# Mutating a minibinder against ribosomal protein L30

The binder covers a surface formed by a helix, a neighbouring strand and the surrounding loops of 50S ribosomal protein L30 from Candidatus Woesearchaeota. It is an 86-residue minibinder that meets this surface with its first and second helices. All structures and outcomes here are computed predictions, and none has been tested by experiment.

Target sequence: MTNEDVIADIRKGLKTDKMLIGRRRCIKQLKLGKLSKLFLAANCPADALEDIKHYSSMDSVEVVQLDIKNDELGMLCKRQHNISMLGIQK

Starting binder: SREERRELFKGLKQRGVAIEIVKDNILKNFKKNKEAARAQFRTFEVAARRYIRELREAGKKDPEARRILEEQERELREFKERILGN

Predicted structure:
């Protein structure tokens, strides 16, 4: 398994209507049990991580730690701002 | 710079929290599907070894980073054996 495999999955997911971009939307759907996978930037903020720890323990979501920081993740998503997490809806 | 070093170390400590969350997630999934959890671990190992590499660089000048490095190396070795071992 390599970072290239994970990055390819993200690029593919970005072309679908199931990809959620950003902390607010990801945590909202995580609380509702509607995420299958959650990708975390290397520098995801501590308060977001506490929410993820709590809600991911209650669900069958797969949590993936990325090598890249939120600025690189933002560029990957073609956004003008930093992105700390991505989610794939069920 | 000194400010850049402080931000780097703060980021390394936060990354340690994320590493633990993912370990717990892998363990939970391991109970349900060992092969899926092993695949998840292989992706995690790449991120964990990069974290360890960064801790090693920081540990050249920071005793706390060196202590965390030693703990993380031991824990990764033990976790790998638990998930991938016989």
């Amino acid at each position: 398994m390599t970072n290239e495999d994970v990055i390819a999955d993200i690029r593919k997911g970005l072309k679908t209507d199931k990809m959620l971009i950003g902390r607010r939307r990801c945590i909202k759907q995580l609380k509702l049990g509607k995420l299958s996978k959650l990708f975390l930037a290397a520098n995801c903020p501590a308060d977001a991580l506490e929410d993820i720890k709590h809600y991911s323990s209650m669900d069958s979501v797969e949590v993936v730690q990325l090598d890249i920081k939120n600025d690189e993740l933002g560029m990957l998503c073609k956004r003008q701002h930093n992105i700390s997490m991505l989610g794939i809806q069920k | 710079s000194r400010e850049e070093r402080r931000e780097l170390f703060k980021g390394l400590k936060q990354r340690g929290v994320a590493i633990e969350i993912v370990k717990d997630n892998i363990l939970k999934n391991f109970k349900k599907n060992k092969e899926a959890a092993r695949a998840q671990f292989r992706t995690f190992e790449v991120a964990a070894r990069r974290y360890i590499r960064e801790l090693r660089e920081a540990g050249k000048k920071d005793p706390e980073a060196r202590r965390i490095l030693e703990e993380q190396e031991r824990e990764l070795r033990e976790f790998k054996e638990r998930i991938l071992g016989n």

Each trial mutates the best design so far and is compared with it.

## 1. Gln14 to Glu and Phe44 to Asn

On the binder's first helix, Gln14 grazes target Asn43, Cys44, Ala46 and Leu49; on the second, Phe44 has no steady contact. With both mutations, predicted binding goes up, and they are kept. Glu14 still touches lightly, but Asn44 hydrogen-bonds to the backbone of target Val63 and Gln65 and packs against Val64. A small amide may suit this strand, although neither mutation is isolated.

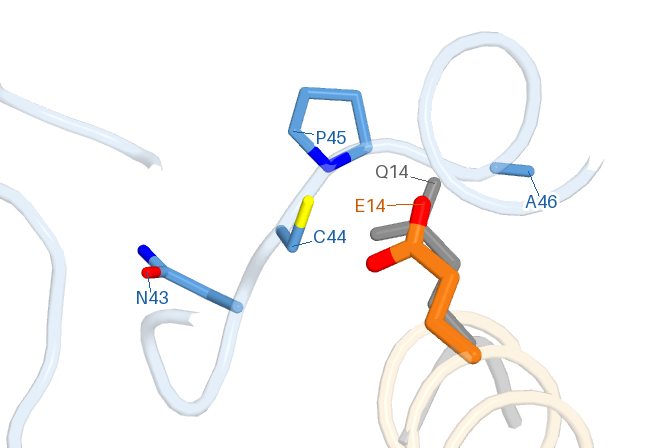
Gln14 to Glu beside target Asn43, Cys44, Pro45 and Ala46, with the old side chain gray, the new one orange and target residues blue. In every panel, a dashed line is a polar contact in that particular model; some don't hold up in repeat predictions, and the text doesn't count them.

## 2. Asn25 to Gln

Asn25, on the first helix, hydrogen-bonds to the backbone of target Val61 and Val63. The consequence of this mutation is greatly weakened predicted binding. No reliable pose emerges. Glutamine keeps the amide but adds a carbon, suggesting that these bonds depend on exact reach.

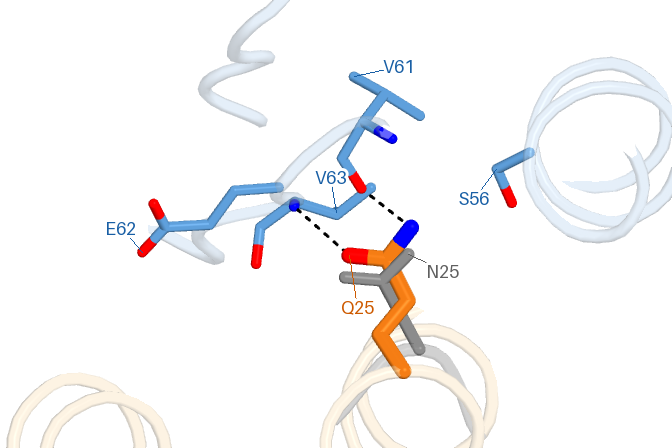
Asn25 to Gln near target Ser56, Val61, Glu62 and Val63.

## 3. Val22 to Met and Thr43 to Tyr

First-helix Val22 brushes target Val63 and Gln65, while second-helix Thr43 brushes Val6 and Val64. Predicted affinity falls sharply, and the binder cannot be placed with confidence. Either larger side chain might crowd the strand.

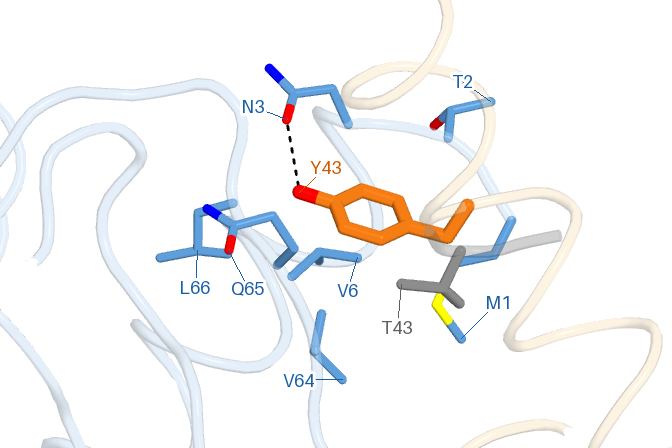
Thr43 to Tyr near target Met1, Asn3, Val6 and Val64.

## 4. Asn44 to Phe and Ala47 to Asp

Asn44 bonds to the target's strand, and Ala47, a turn further along, rests on target Gln65 and Asp67. This variant is expected to bind far less strongly, and its pose is uncertain. Since the starting design accommodates Phe44, repulsion between the new aspartate and target Asp67 is a plausible, unproven cause.

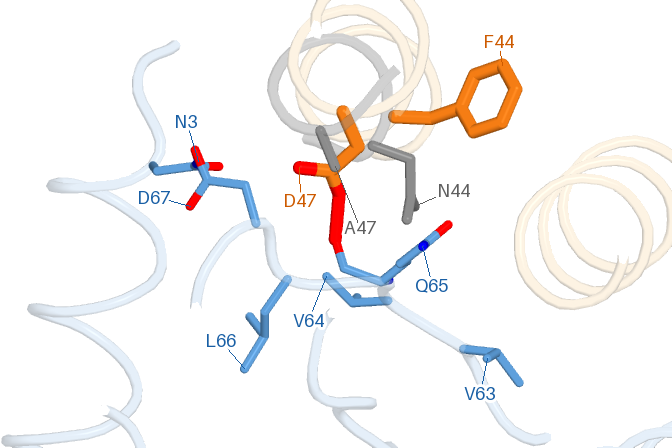
Asn44 to Phe and Ala47 to Asp beside target Val63 through Asp67.

## 5. Asn44 to Gln

This mutation lengthens the amide that bonds to the backbone of target Val63 and Gln65. Predicted binding stays about level, and Asn44 is retained. Gln44 only skims target Gln65, which binder Ala18 now packs against. The lost hydrogen bonds therefore seem dispensable, unlike those of Asn25.

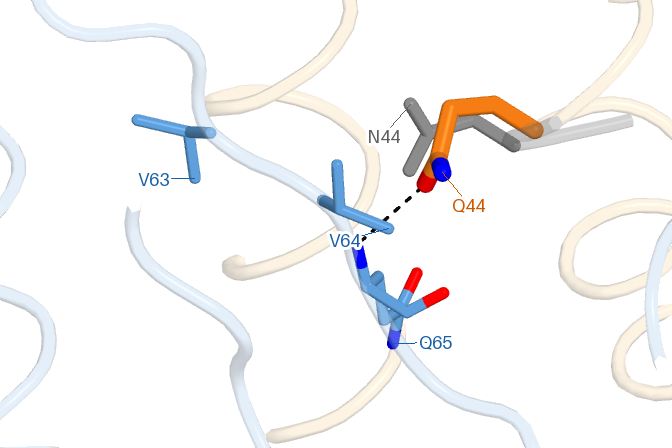
Asn44 to Gln beside target Val63, Val64 and Gln65.

## 6. Glu14 to Met and Arg15 to Leu

Glu14 lightly touches target Cys44, Pro45, Ala46 and Leu49, and its neighbour Arg15 grazes Ala42. The predicted consequence is much weaker binding, with no dependable pose. Hydrophobic replacements may suit this partly exposed loop poorly, but their effects cannot be separated.

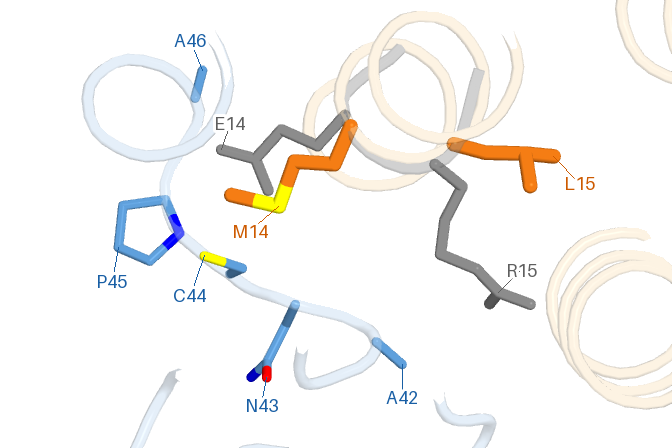
Glu14 to Met and Arg15 to Leu near target Ala42 through Ala46.

## 7. Glu4 to Ala

Glu4 lies early in the first helix and makes no lasting target contact. Computed affinity is essentially unchanged, and the mutation is not kept. Ala4 also stays clear of the target, which probably explains the tolerance.

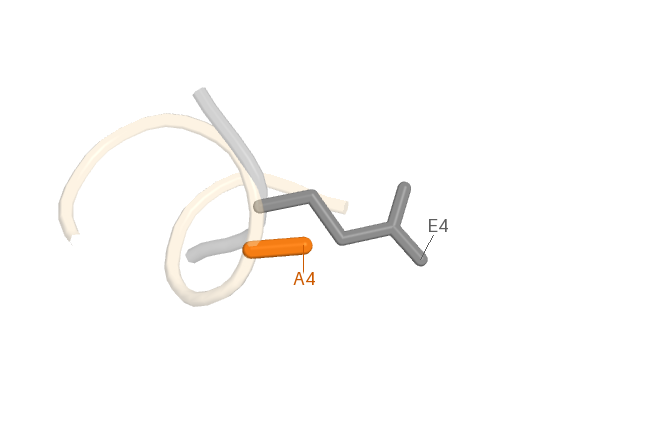
Glu4 to Ala, with no target residue close enough to be drawn.

## 8. Ala18 to Thr and Gln40 to Tyr

First-helix Ala18 packs against target Leu49; second-helix Gln40 lies against Glu62 and bonds to the Val63 backbone. The variant is predicted to bind far less strongly and has no trustworthy pose. A polar, branched threonine could fit badly beside leucine, and the tyrosine could disturb the strand contact.

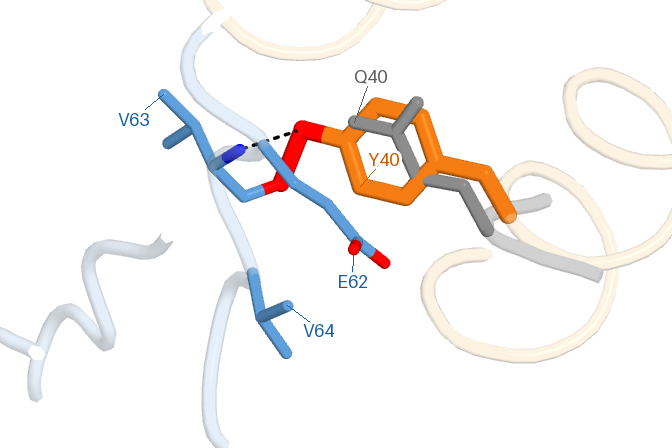
Gln40 to Tyr beside target Glu62, Val63 and Val64.

## 9. Gln40 to Tyr

Here only the glutamine contacting target Glu62 and Val63 is replaced. Modelled binding goes down. Tyr40 keeps a backbone hydrogen bond, but binder Ala18, Asn44 and Ala47 lose packing while other first-helix contacts form, suggesting that the ring shifts the binder. The milder loss implies that Thr18 contributes to the preceding result.

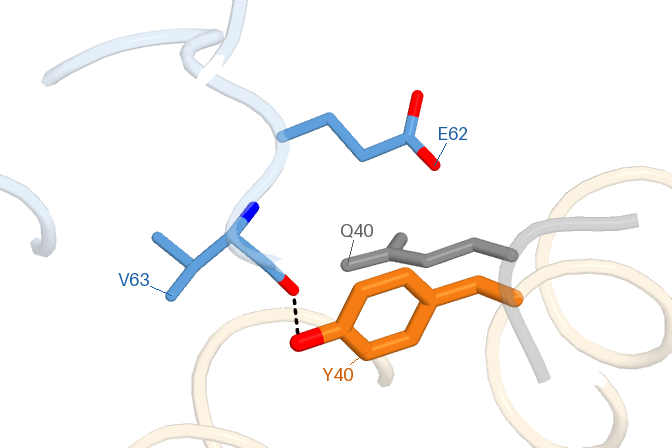
Gln40 to Tyr beside target Glu62 and Val63.

## 10. Glu14, Ala18 and Asn25 to Trp

These first-helix residues meet, respectively, the target's loop around Pro45, its Leu49 and its strand backbone. The consequence is a steep loss of predicted binding, with no credible placement. So much bulk probably cannot fit, and the Asn25 amide is also gone.

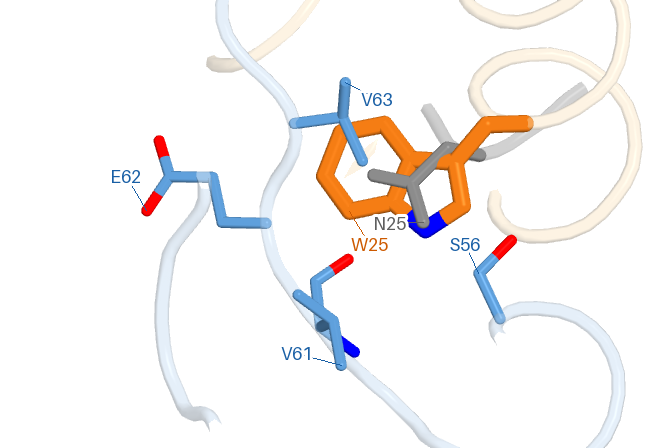
Asn25 to Trp near target Ser56, Val61, Glu62 and Val63.

## 11. Ala18 to Met

Ala18 packs only against target Leu49. Predicted affinity rises sharply, and the mutation is carried forward. Met18 reaches target Leu40 and Gln65 as well, while binder Lys13 and Glu14 gain packing around Asn43, Cys44 and Ala46. A flexible, nonpolar chain appears to fill space that alanine leaves empty.

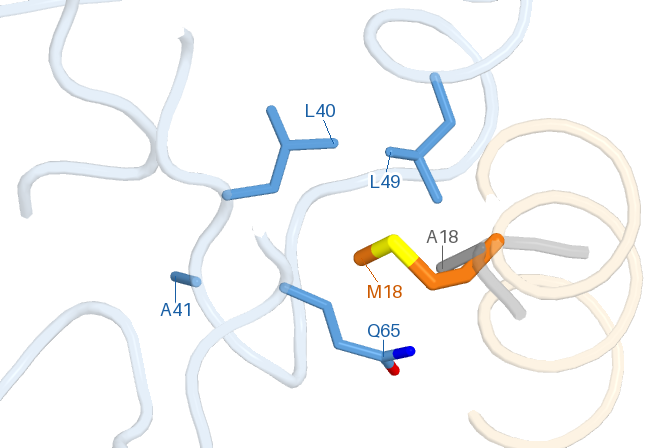
Ala18 to Met among target Leu40, Ala41, Leu49 and Gln65.

## 12. Val17 to Leu

Val17, next to Met18, rests on Leu49 and Glu50 of the target's helix. The Leu17 variant is expected to bind more strongly and becomes the best design so far. Leucine preserves those contacts and adds target Ala46, probably extending the same hydrophobic patch.

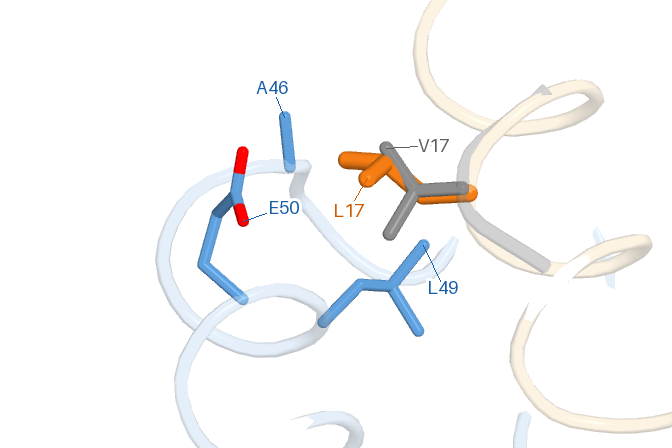
Val17 to Leu against target Ala46, Leu49 and Glu50.

## 13. Glu14 to Thr, Asn44 to Tyr and Arg50 to His

Glu14 packs along target Asn43 through Ala46, Asn44 bonds to the Gln65 backbone, and second-helix Arg50 forms salt bridges with Asp67 and Glu72. Predicted binding drops a long way. Thr14 retains only target Ala46, while Tyr44 and His50 make no stable contact. Lost loop packing and lost charge pairing may both matter.

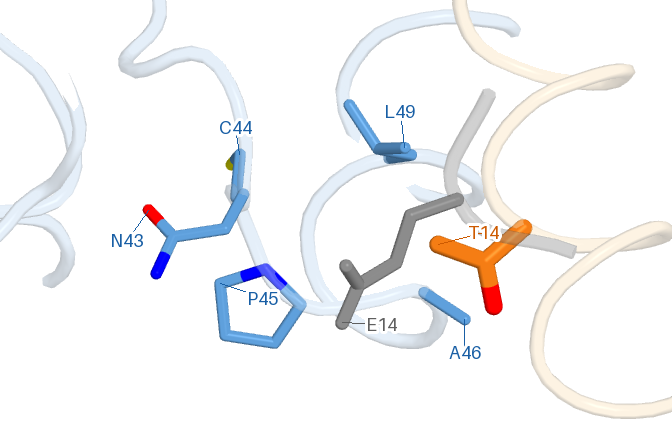
Glu14 to Thr near target Asn43 through Ala46 and Leu49.

## 14. Ala47 to Pro

Ala47 now packs against target Gln65. The modelled consequence of proline is greatly weakened binding. Pro47 adds target Leu66 and Asp67, yet binder Glu14 loses packing on Asn43 and Cys44, and Glu20 on Lys53. Proline may alter the helix enough to unsettle distant contacts.

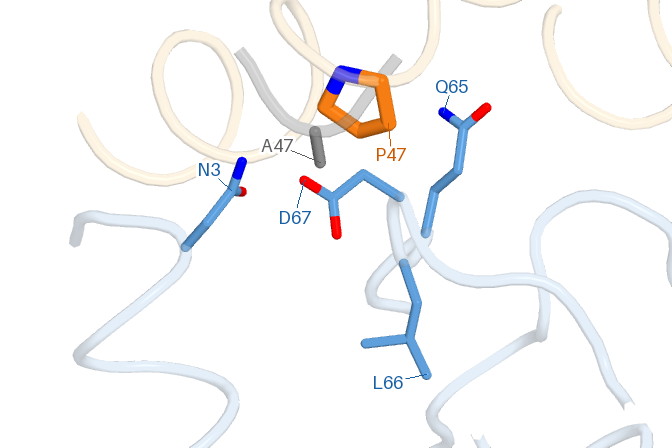
Ala47 to Pro beside target Asn3, Gln65, Leu66 and Asp67.

## 15. Ala47 to Leu

The same alanine against target Gln65 takes a larger side chain. Predicted affinity declines. Leu47 reaches target Asp67 and hydrogen bonds form nearby, but binder Arg50 and Tyr51 lose packing, and Glu54 loses its salt bridge to target Lys69. The bulk may displace this end of the helix.

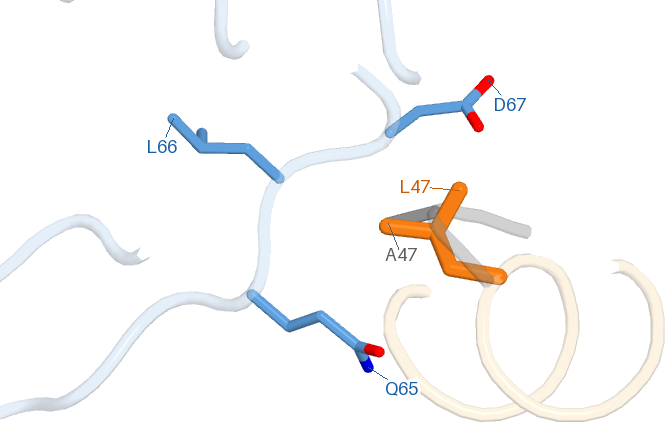
Ala47 to Leu beside target Gln65, Leu66 and Asp67.

## 16. Arg15 to Gln, Ala47 to Pro and Tyr51 to Arg

Arg15 grazes target Gln65, Ala47 packs against it, and second-helix Tyr51 lies on Ala42, Asn43 and Lys69. This variant is predicted to bind more strongly, and all three mutations are kept. Gln15 hydrogen-bonds to target Gln65, and Pro47 covers Gln65, Leu66 and Asp67. Arg51 sits near the like-charged target Lys69, which does not explain a gain. Proline's effect evidently depends on one or both accompanying mutations.

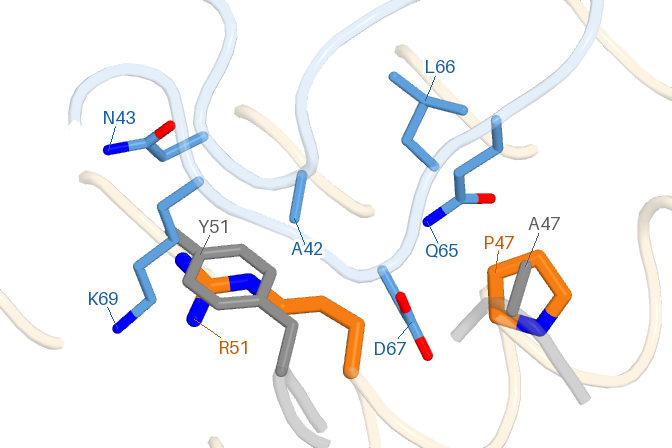
Ala47 to Pro and Tyr51 to Arg near target Ala42, Asn43, Gln65, Asp67 and Lys69.

## 17. Ala48 to Asp

Ala48, on the second helix, makes only slight contact with target Gln65. Computed binding goes down. Asp48 brushes target Asp67, and binder Gln15 loses its hydrogen bond to Gln65. Neighbouring negative charges may account for the shift.

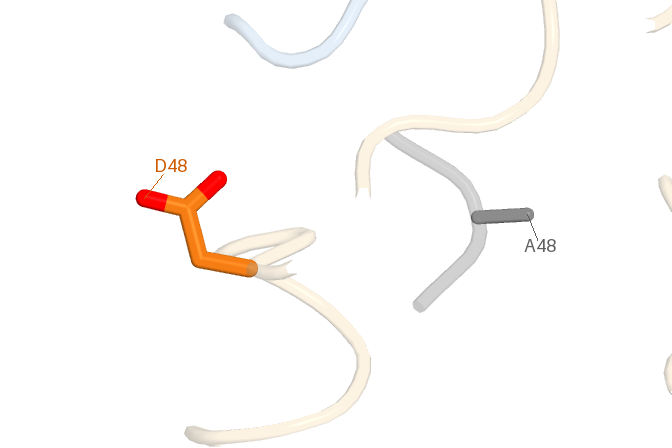
Ala48 to Asp, with the old binder laid onto the new pose and no target residue close enough to be drawn.

## 18. Met18 to Lys and Pro47 to Phe

Met18 contacts target Leu40, Leu49 and Gln65, while Pro47 contacts Gln65 through Asp67. The predicted consequence is much weaker binding. Lys18 bonds to the target's Ala42 backbone but keeps packing only on Leu49. Phe47 adds target Asn3 and Val6, while binder Glu54 loses its bridge to Lys69. Charge in the hydrophobic patch, bulk at position 47, or both may be responsible.

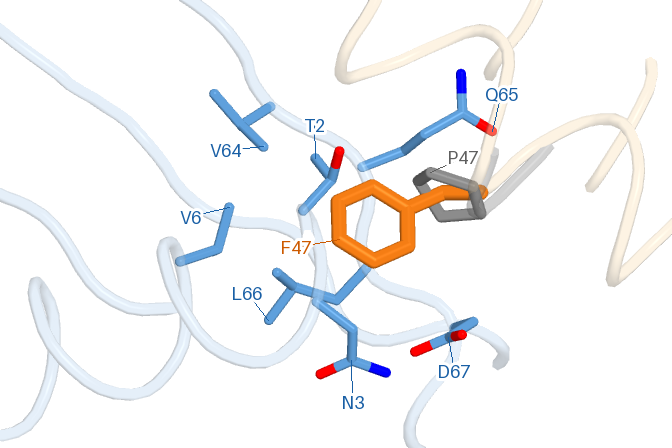
Pro47 to Phe near target Asn3, Val6, Gln65, Leu66 and Asp67.

## What the target asks of a binder

The best design overall comes from trial 16 and carries Glu14, Gln15, Leu17, Met18, Asn44, Pro47 and Arg51. Its interface is confidently modelled, and its predicted binding far exceeds that of the start.

Final binder: SREERRELFKGLKEQGLMIEIVKDNILKNFKKNKEAARAQFRTNEVPARRRIRELREAGKKDPEARRILEEQERELREFKERILGN

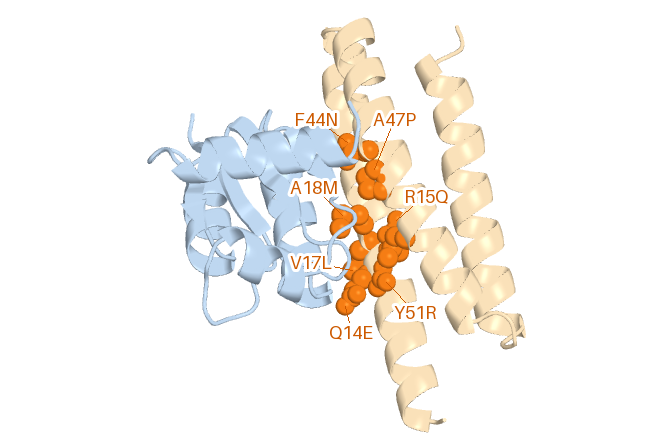
The final complex, with the target pale blue, the binder pale orange and side chains that differ from the start as orange spheres.

The predictions favor nonpolar side chains around target Leu49: leucine at binder position 17 and flexible methionine at 18, alongside Ile21. Along the target's strand they favor amides that bond to the backbone, especially binder Asn25 and Gln40, with position 44 accepting either asparagine or glutamine. At the margins, the favored design places Glu14 on the target's loop, bonds Gln15 to target Gln65, and pairs Arg50 and Glu54 with target Asp67 and Lys69, although these contributions are not isolated.

The predictions disfavor a longer amide at binder position 25, tyrosine at 40, leucine at 47 and acidic residues near target Asp67. Proline at 47 is favored only in the company of Gln15 and Arg51. Added contacts seem to help when the rest of the interface stays largely in place.